# Single changes in a minibinder against a bacterial antibiotic biosynthesis monooxygenase

The target was a bacterial antibiotic biosynthesis monooxygenase.

Target sequence: MSITRINEFHAKDGRADDLRKFLTSVIPAIESSAGCQSCQLLQSLDDPTRLVVVETWESVEAHQTAVKSIPPNNFAEIMKMLAETPKSAYFRSCDGK

Starting binder sequence: MSKIERAAVLIAKWLLENRGKKSFEELLEIIADNLKKVINGEEPSEDFKKAFEGLSREDAKILAMAILFYAQQVPEDHFYEVAKKLVENQ

The predicted pose of the binder on its target:
């Protein structure tokens, strides 16, 4: 059963383009990970400092395996661009799409 | 070793020493609350005074966000494995 992972980011004022560029740069690695089905970066029309990465994975386990391979220091680098702690959670489709 | 790196190592030691005494979520809350004290210019609890000595408010904020976000990405047992490796590499 495929699972959706949603990651919500809030850039510091003046850092939205930096955050967008950074997130854009990591998408190919996410997309090439075993079990990743899609990865899309979204930017809010109402507040451009808010960006969302929506990923689909074959399973929670596939996502966890991929993330465990990422050095923890890579997570610290993005924090320098953020106004607040990002939020991540797993979702299941309710309408079968 | 930078002050943020030293803080991370000493947080990892504290986390490993307290594993099983409280839930993982409760231990993360204690860590985050003490980093928040540094962010607010307050004195952290005795357990964290050495760990956060000289840590800037901005670095405390970065460290707190990194810890909390990483905990959202990986299972609890992997977080402890990373903490163990961090302590072993000093």
């Amino acid at each position: 059963m495929s699972i959706t992972r949603i990651n919500e980011f809030h850039a510091k004022d003046g850092r939205a383009d930096d955050l967008r560029k950074f997130l854009t740069s990591v998408i190919p690695a996410i997309e090439s990970s075993a079990g990743c089905q899609s990865c899309q970066l979204l930017q809010s029309l109402d507040d451009p400092t808010r960006l969302v990465v929506v990923e689909t994975w074959e399973s929670v386990e596939a996502h966890q395996t991929a993330v465990k391979s990422i050095p923890p220091n890579n997570f610290a680098e993005i924090m320098k661009m953020l106004a607040e702690t990002p939020k991540s959670a797993y979702f299941r489709s309710c309408d079968g799409k | 070793m930078s002050k943020i790196e030293r803080a991370a190592v000493l947080i990892a030691k504290w986390l490993l020493e307290n594993r099983g005494k409280k839930s993982f979520e409760e231990l993360l809350e204690i860590i985050a609350d003490n980093l928040k004290k540094v962010i607010n210019g307050e004195e952290p609890s005795e357990d964290f005074k050495k760990a956060f000595e000289g840590l800037s408010r901005e670095d405390a904020k970065i460290l707190a966000m990194a810890i909390l976000f990483y905990a959202q990405q990986v299972p609890e047992d992997h977080f402890y494995e990373v903490a163990k490796k961090l302590v072993e590499n000093q």

All structures and binding outcomes described here came from computation, not from experiment.

## Design 1: Q73I

Q73I, in the binder's third helix, was predicted to be neutral. The glutamine had hydrogen-bonded to target R5 and S88 and rested against F75. Isoleucine gave up those bonds but touched target V67 as well as F75, while binder F69 gained contact with target S88 and binder V74 with target V67. The added packing may have offset the lost polar interactions. The starting sequence remained the parent, the best design so far and the basis for the next change.

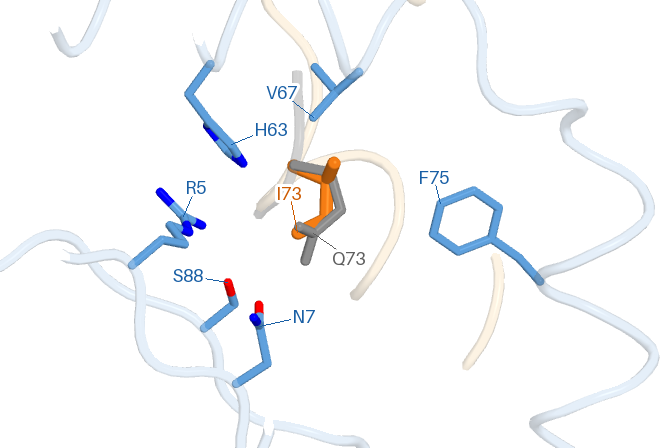
Q73I is shown with the old side chain in gray, the new one in orange, and target residues including R5, V67, F75 and S88 in blue. Each close-up shows one of several predicted models, with close polar atoms joined by dashes; some don't hold up in repeat predictions, and the text doesn't count them.

## Design 2: P75L

The loop change P75L was predicted to weaken binding greatly. Proline had lain against target K68, whereas the leucine variant could not be placed reliably on the target. Proline restricts the backbone, so it may have helped shape the connection between helices 3 and 4. The parent was retained.

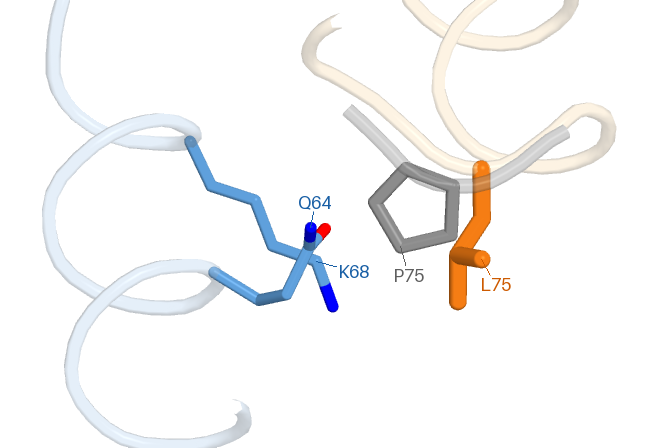
P75L is shown beside target Q64 and K68.

## Design 3: I62Y

I62Y, in helix 3, was expected to hurt badly and was not kept. Isoleucine had contacted target M79 and K80, but with tyrosine no dependable binding arrangement emerged. The aromatic ring may have been too bulky for this position.

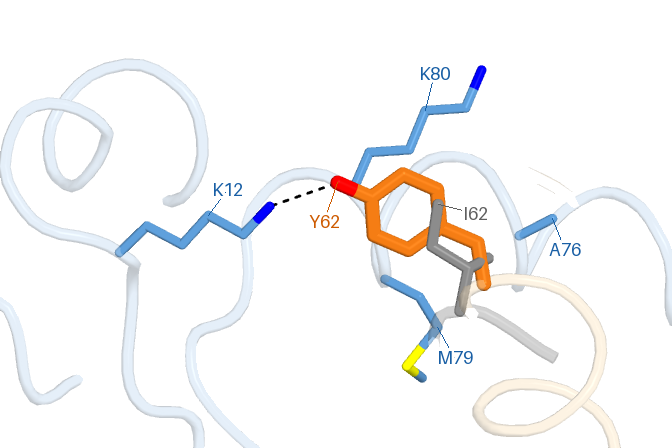
I62Y appears with target K12, A76, M79 and K80.

## Design 4: H78Y

In helix 4, H78Y was predicted to strengthen binding. Histidine had packed against target K68, and tyrosine preserved that contact while adding a hydrogen bond to the K68 backbone. The longer, hydroxyl-tipped side chain probably reached a partner that histidine could not. This design became the parent.

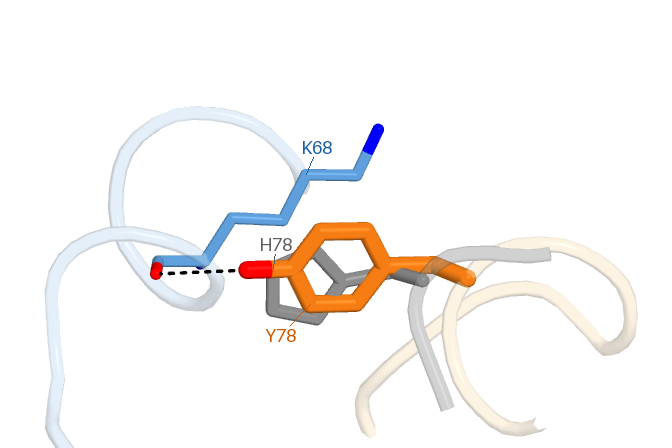
H78Y is shown next to target K68.

## Design 5: Y70A

Shortening a helix 3 side chain with Y70A was predicted to be highly deleterious. The tyrosine had leaned on target P72 and F75, and without it the binder's placement became uncertain. A methyl group presumably could not cover the nonpolar surface that the ring had covered. Y70 was retained.

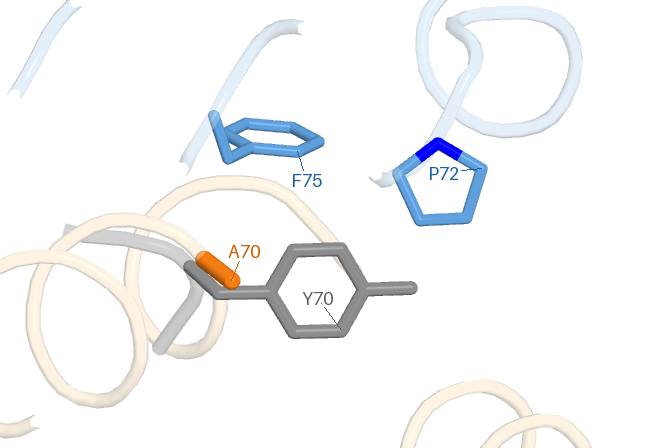
Y70A is shown with target P72 and F75.

## Design 6: Y70F

Y70F was predicted to diminish binding sharply and was also discarded. Phenylalanine still met target F75 but no longer touched P72. Although no hydrogen bond to the target had been identified for the tyrosine hydroxyl, it may have extended the contact surface or positioned the ring. An aromatic ring alone appeared insufficient here.

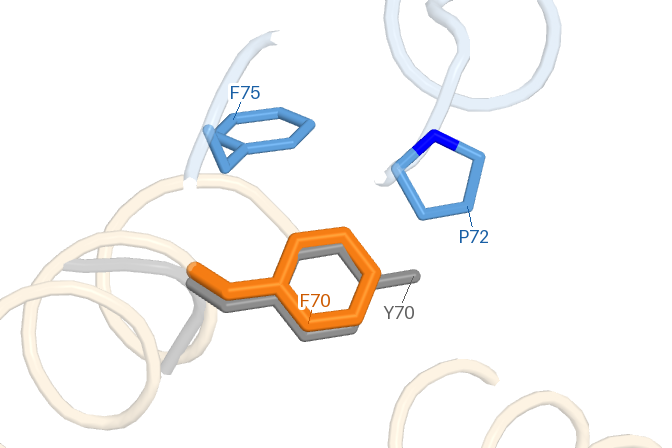
Y70F appears alongside target P72 and F75.

## Design 7: Q73E

Q73E was predicted to be very harmful. In the parent, glutamine hydrogen-bonded to target R5 and S88 and packed against V67 and F75. Glutamate formed a salt bridge with R5 and kept the S88 bond and F75 contact, but lost V67. Binder F69 also parted from target F9, and binder P75 from target Q64.

A charged group is costly to remove from water, and beside these nonpolar residues the salt bridge may not have repaid that cost. This reading also fitted the earlier tolerance of uncharged isoleucine. The parent kept Q73.

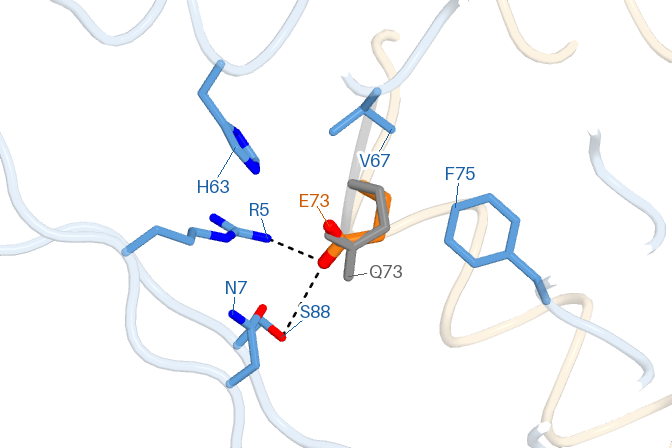
Q73E is shown among target residues including R5, V67, F75 and S88.

## Design 8: L68A

The helix 3 change L68A was predicted to be harmless, though it offered no gain. Leucine and alanine each only grazed target T85, suggesting that this side chain contributed little to the interface. The parent stayed as it was.

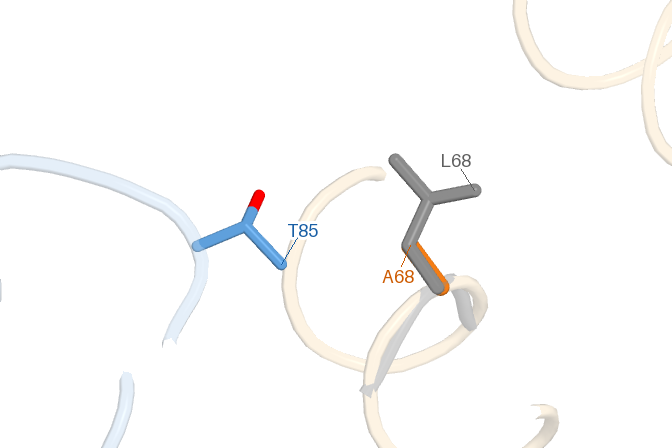
L68A is shown near target T85.

## Design 9: K61L

K61L, also in helix 3, was expected to hurt severely and was dropped. Lysine had made only marginal contact with target A83, and leucine made no consistent contact with the target. So small a difference did not explain the size of the effect.

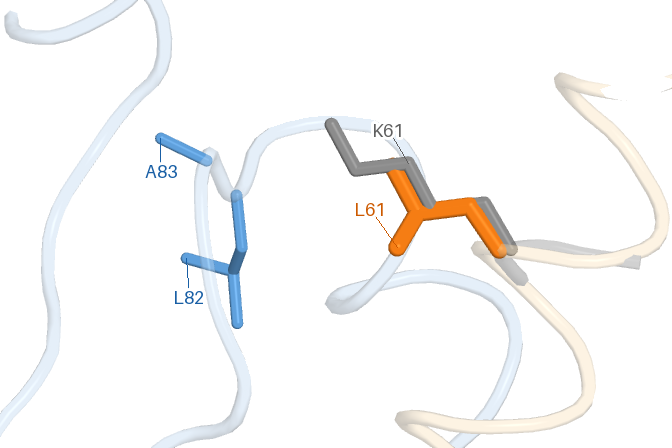
K61L appears with target L82 and A83.

## Design 10: E58Q

Removing a charge from helix 3 with E58Q was predicted to weaken binding. Glutamate had formed a salt bridge with target K12, which glutamine scarcely reached. Because the two side chains are similar in size, the lost charge attraction was the likely cause. E58 stayed.

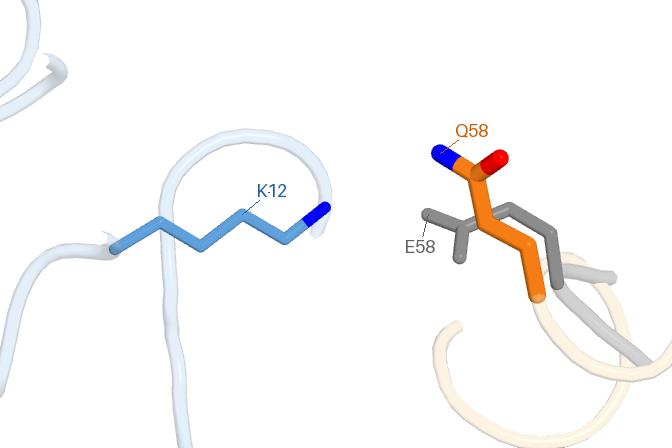
E58Q is shown beside target K12.

## Design 11: Y78D

Y78D was predicted to be strongly deleterious. Aspartate still touched target K68 and formed a salt bridge with it, but tyrosine's hydrogen bond to the K68 backbone disappeared. Binder V74 gained contact with target V67, while binder A66 lost target A76 and binder Y70 lost target P72.

Drawing a short side chain toward the lysine may have shifted the binder away from its other partners. Across histidine, tyrosine and aspartate, a ring able to reach the backbone seemed more useful than an opposite charge. Y78 was kept.

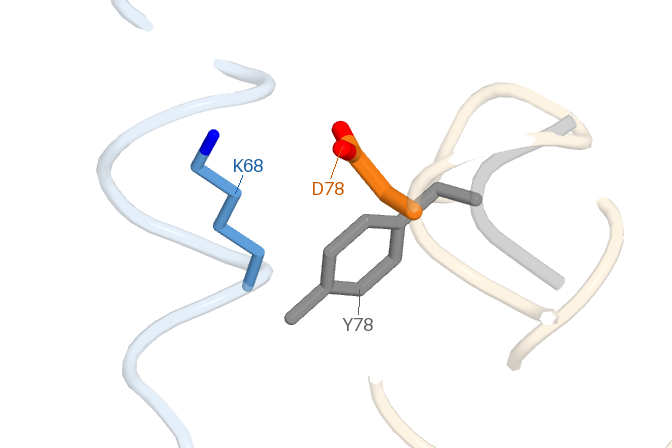
Y78D is shown with target K68.

## Design 12: P75L

Made this time in the parent carrying Y78, P75L was again predicted to be very harmful. Proline had rested on target Q64 and K68. That packing vanished with leucine, although the backbones of binder L75 and Q73 formed hydrogen bonds to target Q64. These bonds apparently could not replace the fit or rigidity of proline, and the change was rejected.

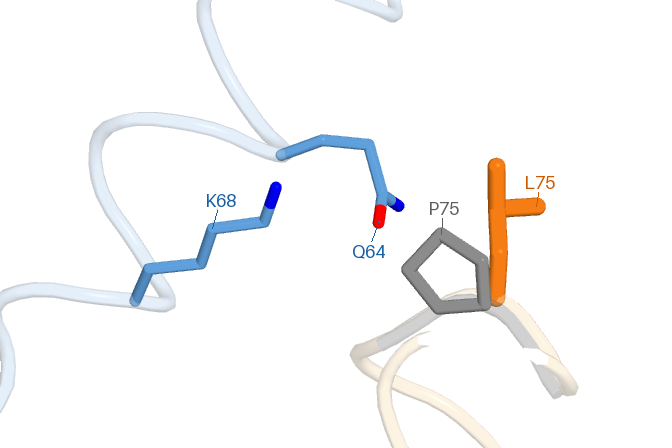
P75L appears next to target Q64 and K68.

## Design 13: P75S

P75S was expected to hurt, though less than leucine had. Serine lost the packing against target Q64 and K68 and found no lasting partner on the target. With both a small polar residue and a larger nonpolar one disfavored, the proline ring itself seemed to matter. The parent was unchanged.

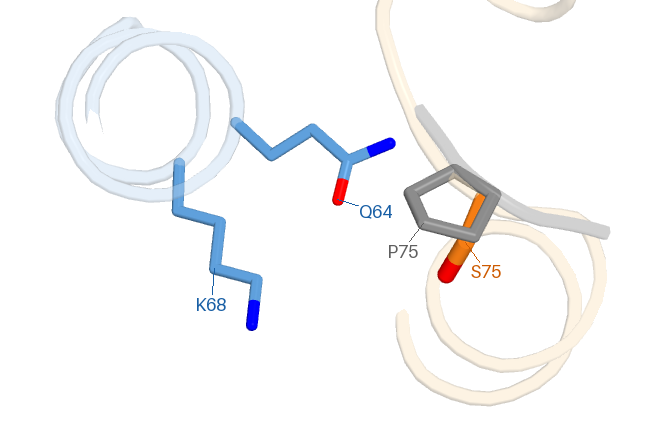
P75S is shown with target Q64 and K68.

## Design 14: A66L

A66L, in helix 3, was predicted to boost binding. Alanine had touched only target A76, whereas leucine reached F75 as well. The larger hydrophobic side chain probably filled spare room against this target helix and buried more nonpolar surface. The new parent carried A66L/H78Y.

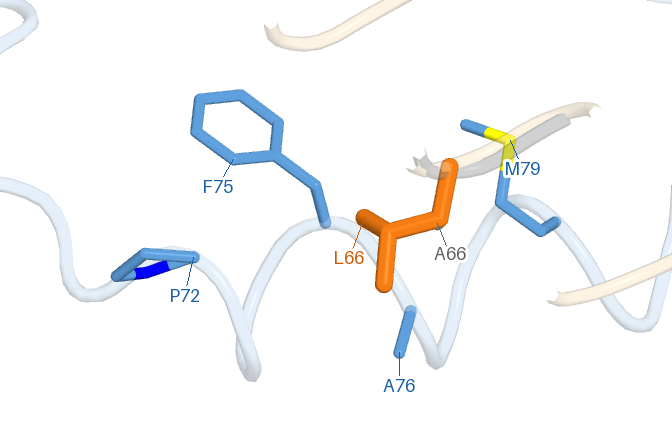
A66L is shown among target P72, F75, A76 and M79.

## Design 15: M65W

At the neighboring position, M65W was predicted to diminish binding greatly. Methionine had lain against target M79, L82, E84 and T85. Tryptophan retained these partners and added A83, but binder K61 lost the hydrogen bond it made to the target A83 backbone in this parent, and binder Q73 lost contact with target V67. The large, rigid ring may have displaced the helix. The change was not kept.

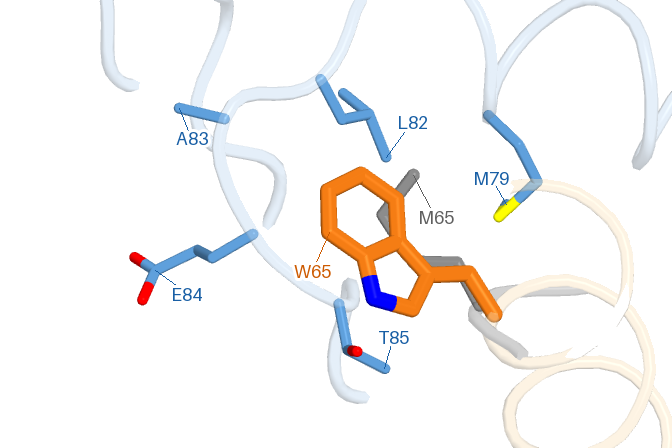
M65W appears with target M79, L82, A83, E84 and T85.

## Design 16: I62D

I62D was predicted to be beneficial. In this parent, isoleucine touched only target K80. Aspartate contacted both M79 and K80, although the salt bridge between binder E58 and target K12 was lost.

A small side chain may have fitted more easily, consistent with the poor result for tyrosine. Its negative charge may also have suited the nearby target K80, but no salt bridge appeared there, so the contacts explained the gain only partly. The parent now carried I62D/A66L/H78Y.

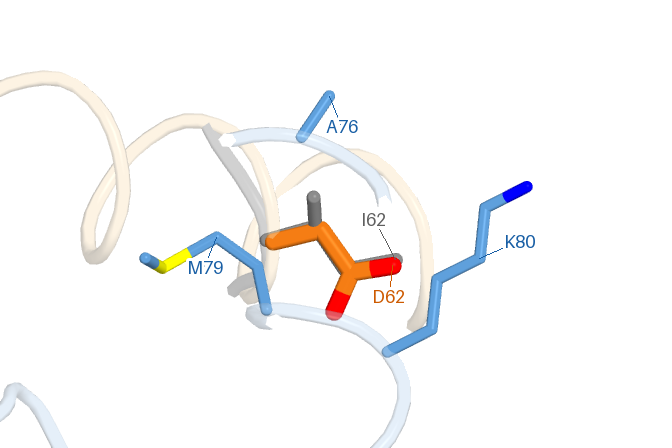
I62D is shown beside target A76, M79 and K80.

## Design 17: M65F

M65F was predicted to weaken binding severely and was discarded. Whereas methionine had fitted against target M79, L82, E84 and T85, phenylalanine yielded no trustworthy model of the complex. Together with the tryptophan result, this suggested that the site suited a flexible chain better than an aromatic ring.

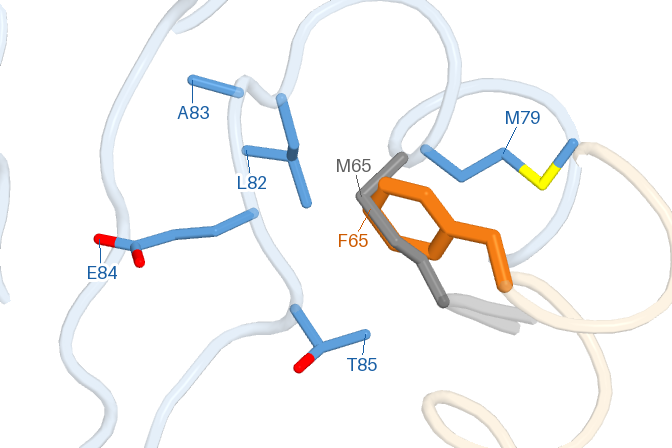
M65F is shown with target M79, L82, A83, E84 and T85.

## Design 18: F69Y

Adding a hydroxyl in helix 3 with F69Y was predicted to be harmful. Tyrosine preserved phenylalanine's contacts with target F9, F75, M79 and P86 and hydrogen-bonded to N7. Binder E58 regained its salt bridge with target K12, and binder Q72 gained a hydrogen bond to target S88, but binder Q73 lost target V67. Burying a hydroxyl in a largely nonpolar pocket may have cost more than the new bonds returned. F69 was retained.

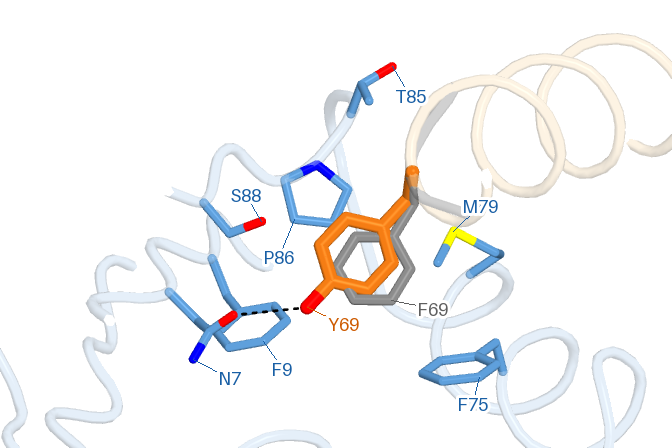
F69Y appears among target residues including N7, F9, F75, M79 and P86.

## The final design: I62D/A66L/H78Y

Design 16, carrying I62D/A66L/H78Y, was the best overall. It was predicted to bind far better than the starting design, and its interface was modelled with confidence.

Final binder sequence: MSKIERAAVLIAKWLLENRGKKSFEELLEIIADNLKKVINGEEPSEDFKKAFEGLSREDAKDLAMLILFYAQQVPEDYFYEVAKKLVENQ

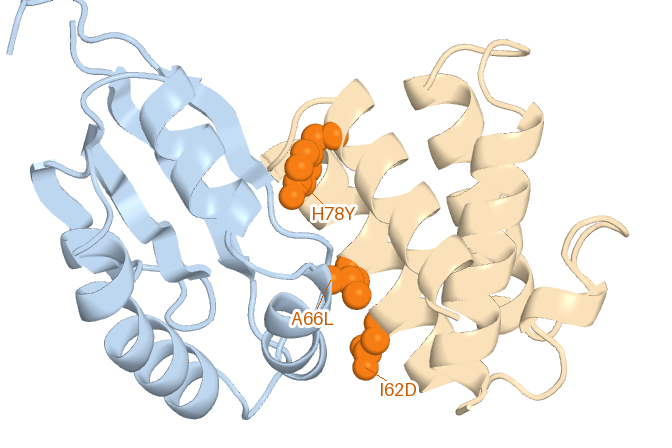
The whole final complex is shown with the target in pale blue, the binder in pale orange, and the I62D/A66L/H78Y side chains as orange spheres.

## What the predictions favored for this target

The predictions favored a closely fitted, largely hydrophobic face on binder helix 3, centered on target F75 and M79. It comprised flexible methionine at 65, leucine rather than alanine at 66, phenylalanine in the pocket at 69, and tyrosine at 70, which joined binder V82 in covering target P72.

Polar residues flanked this face. At one end, lysine was preferred at binder position 61, where it ultimately bonded to the target A83 backbone, and small, acidic aspartate at 62. Glutamate was favored over glutamine at 58, although its salt bridge was absent from the final model. At the other end, binder Q72, which was never varied, hydrogen-bonded to target R5 and the backbone of P86 and S88, while binder position 73 accepted uncharged glutamine or isoleucine. Beyond the helix, target K68 was best matched by binder P75 and by Y78, which reached its backbone.

The predictions disfavored aromatic rings at binder positions 62 and 65, a hydroxyl added at 69 or removed at 70, acidic residues at 73 and 78, and replacement of the loop proline. A new hydrogen bond or salt bridge did not ensure stronger predicted binding, particularly when packing elsewhere was lost.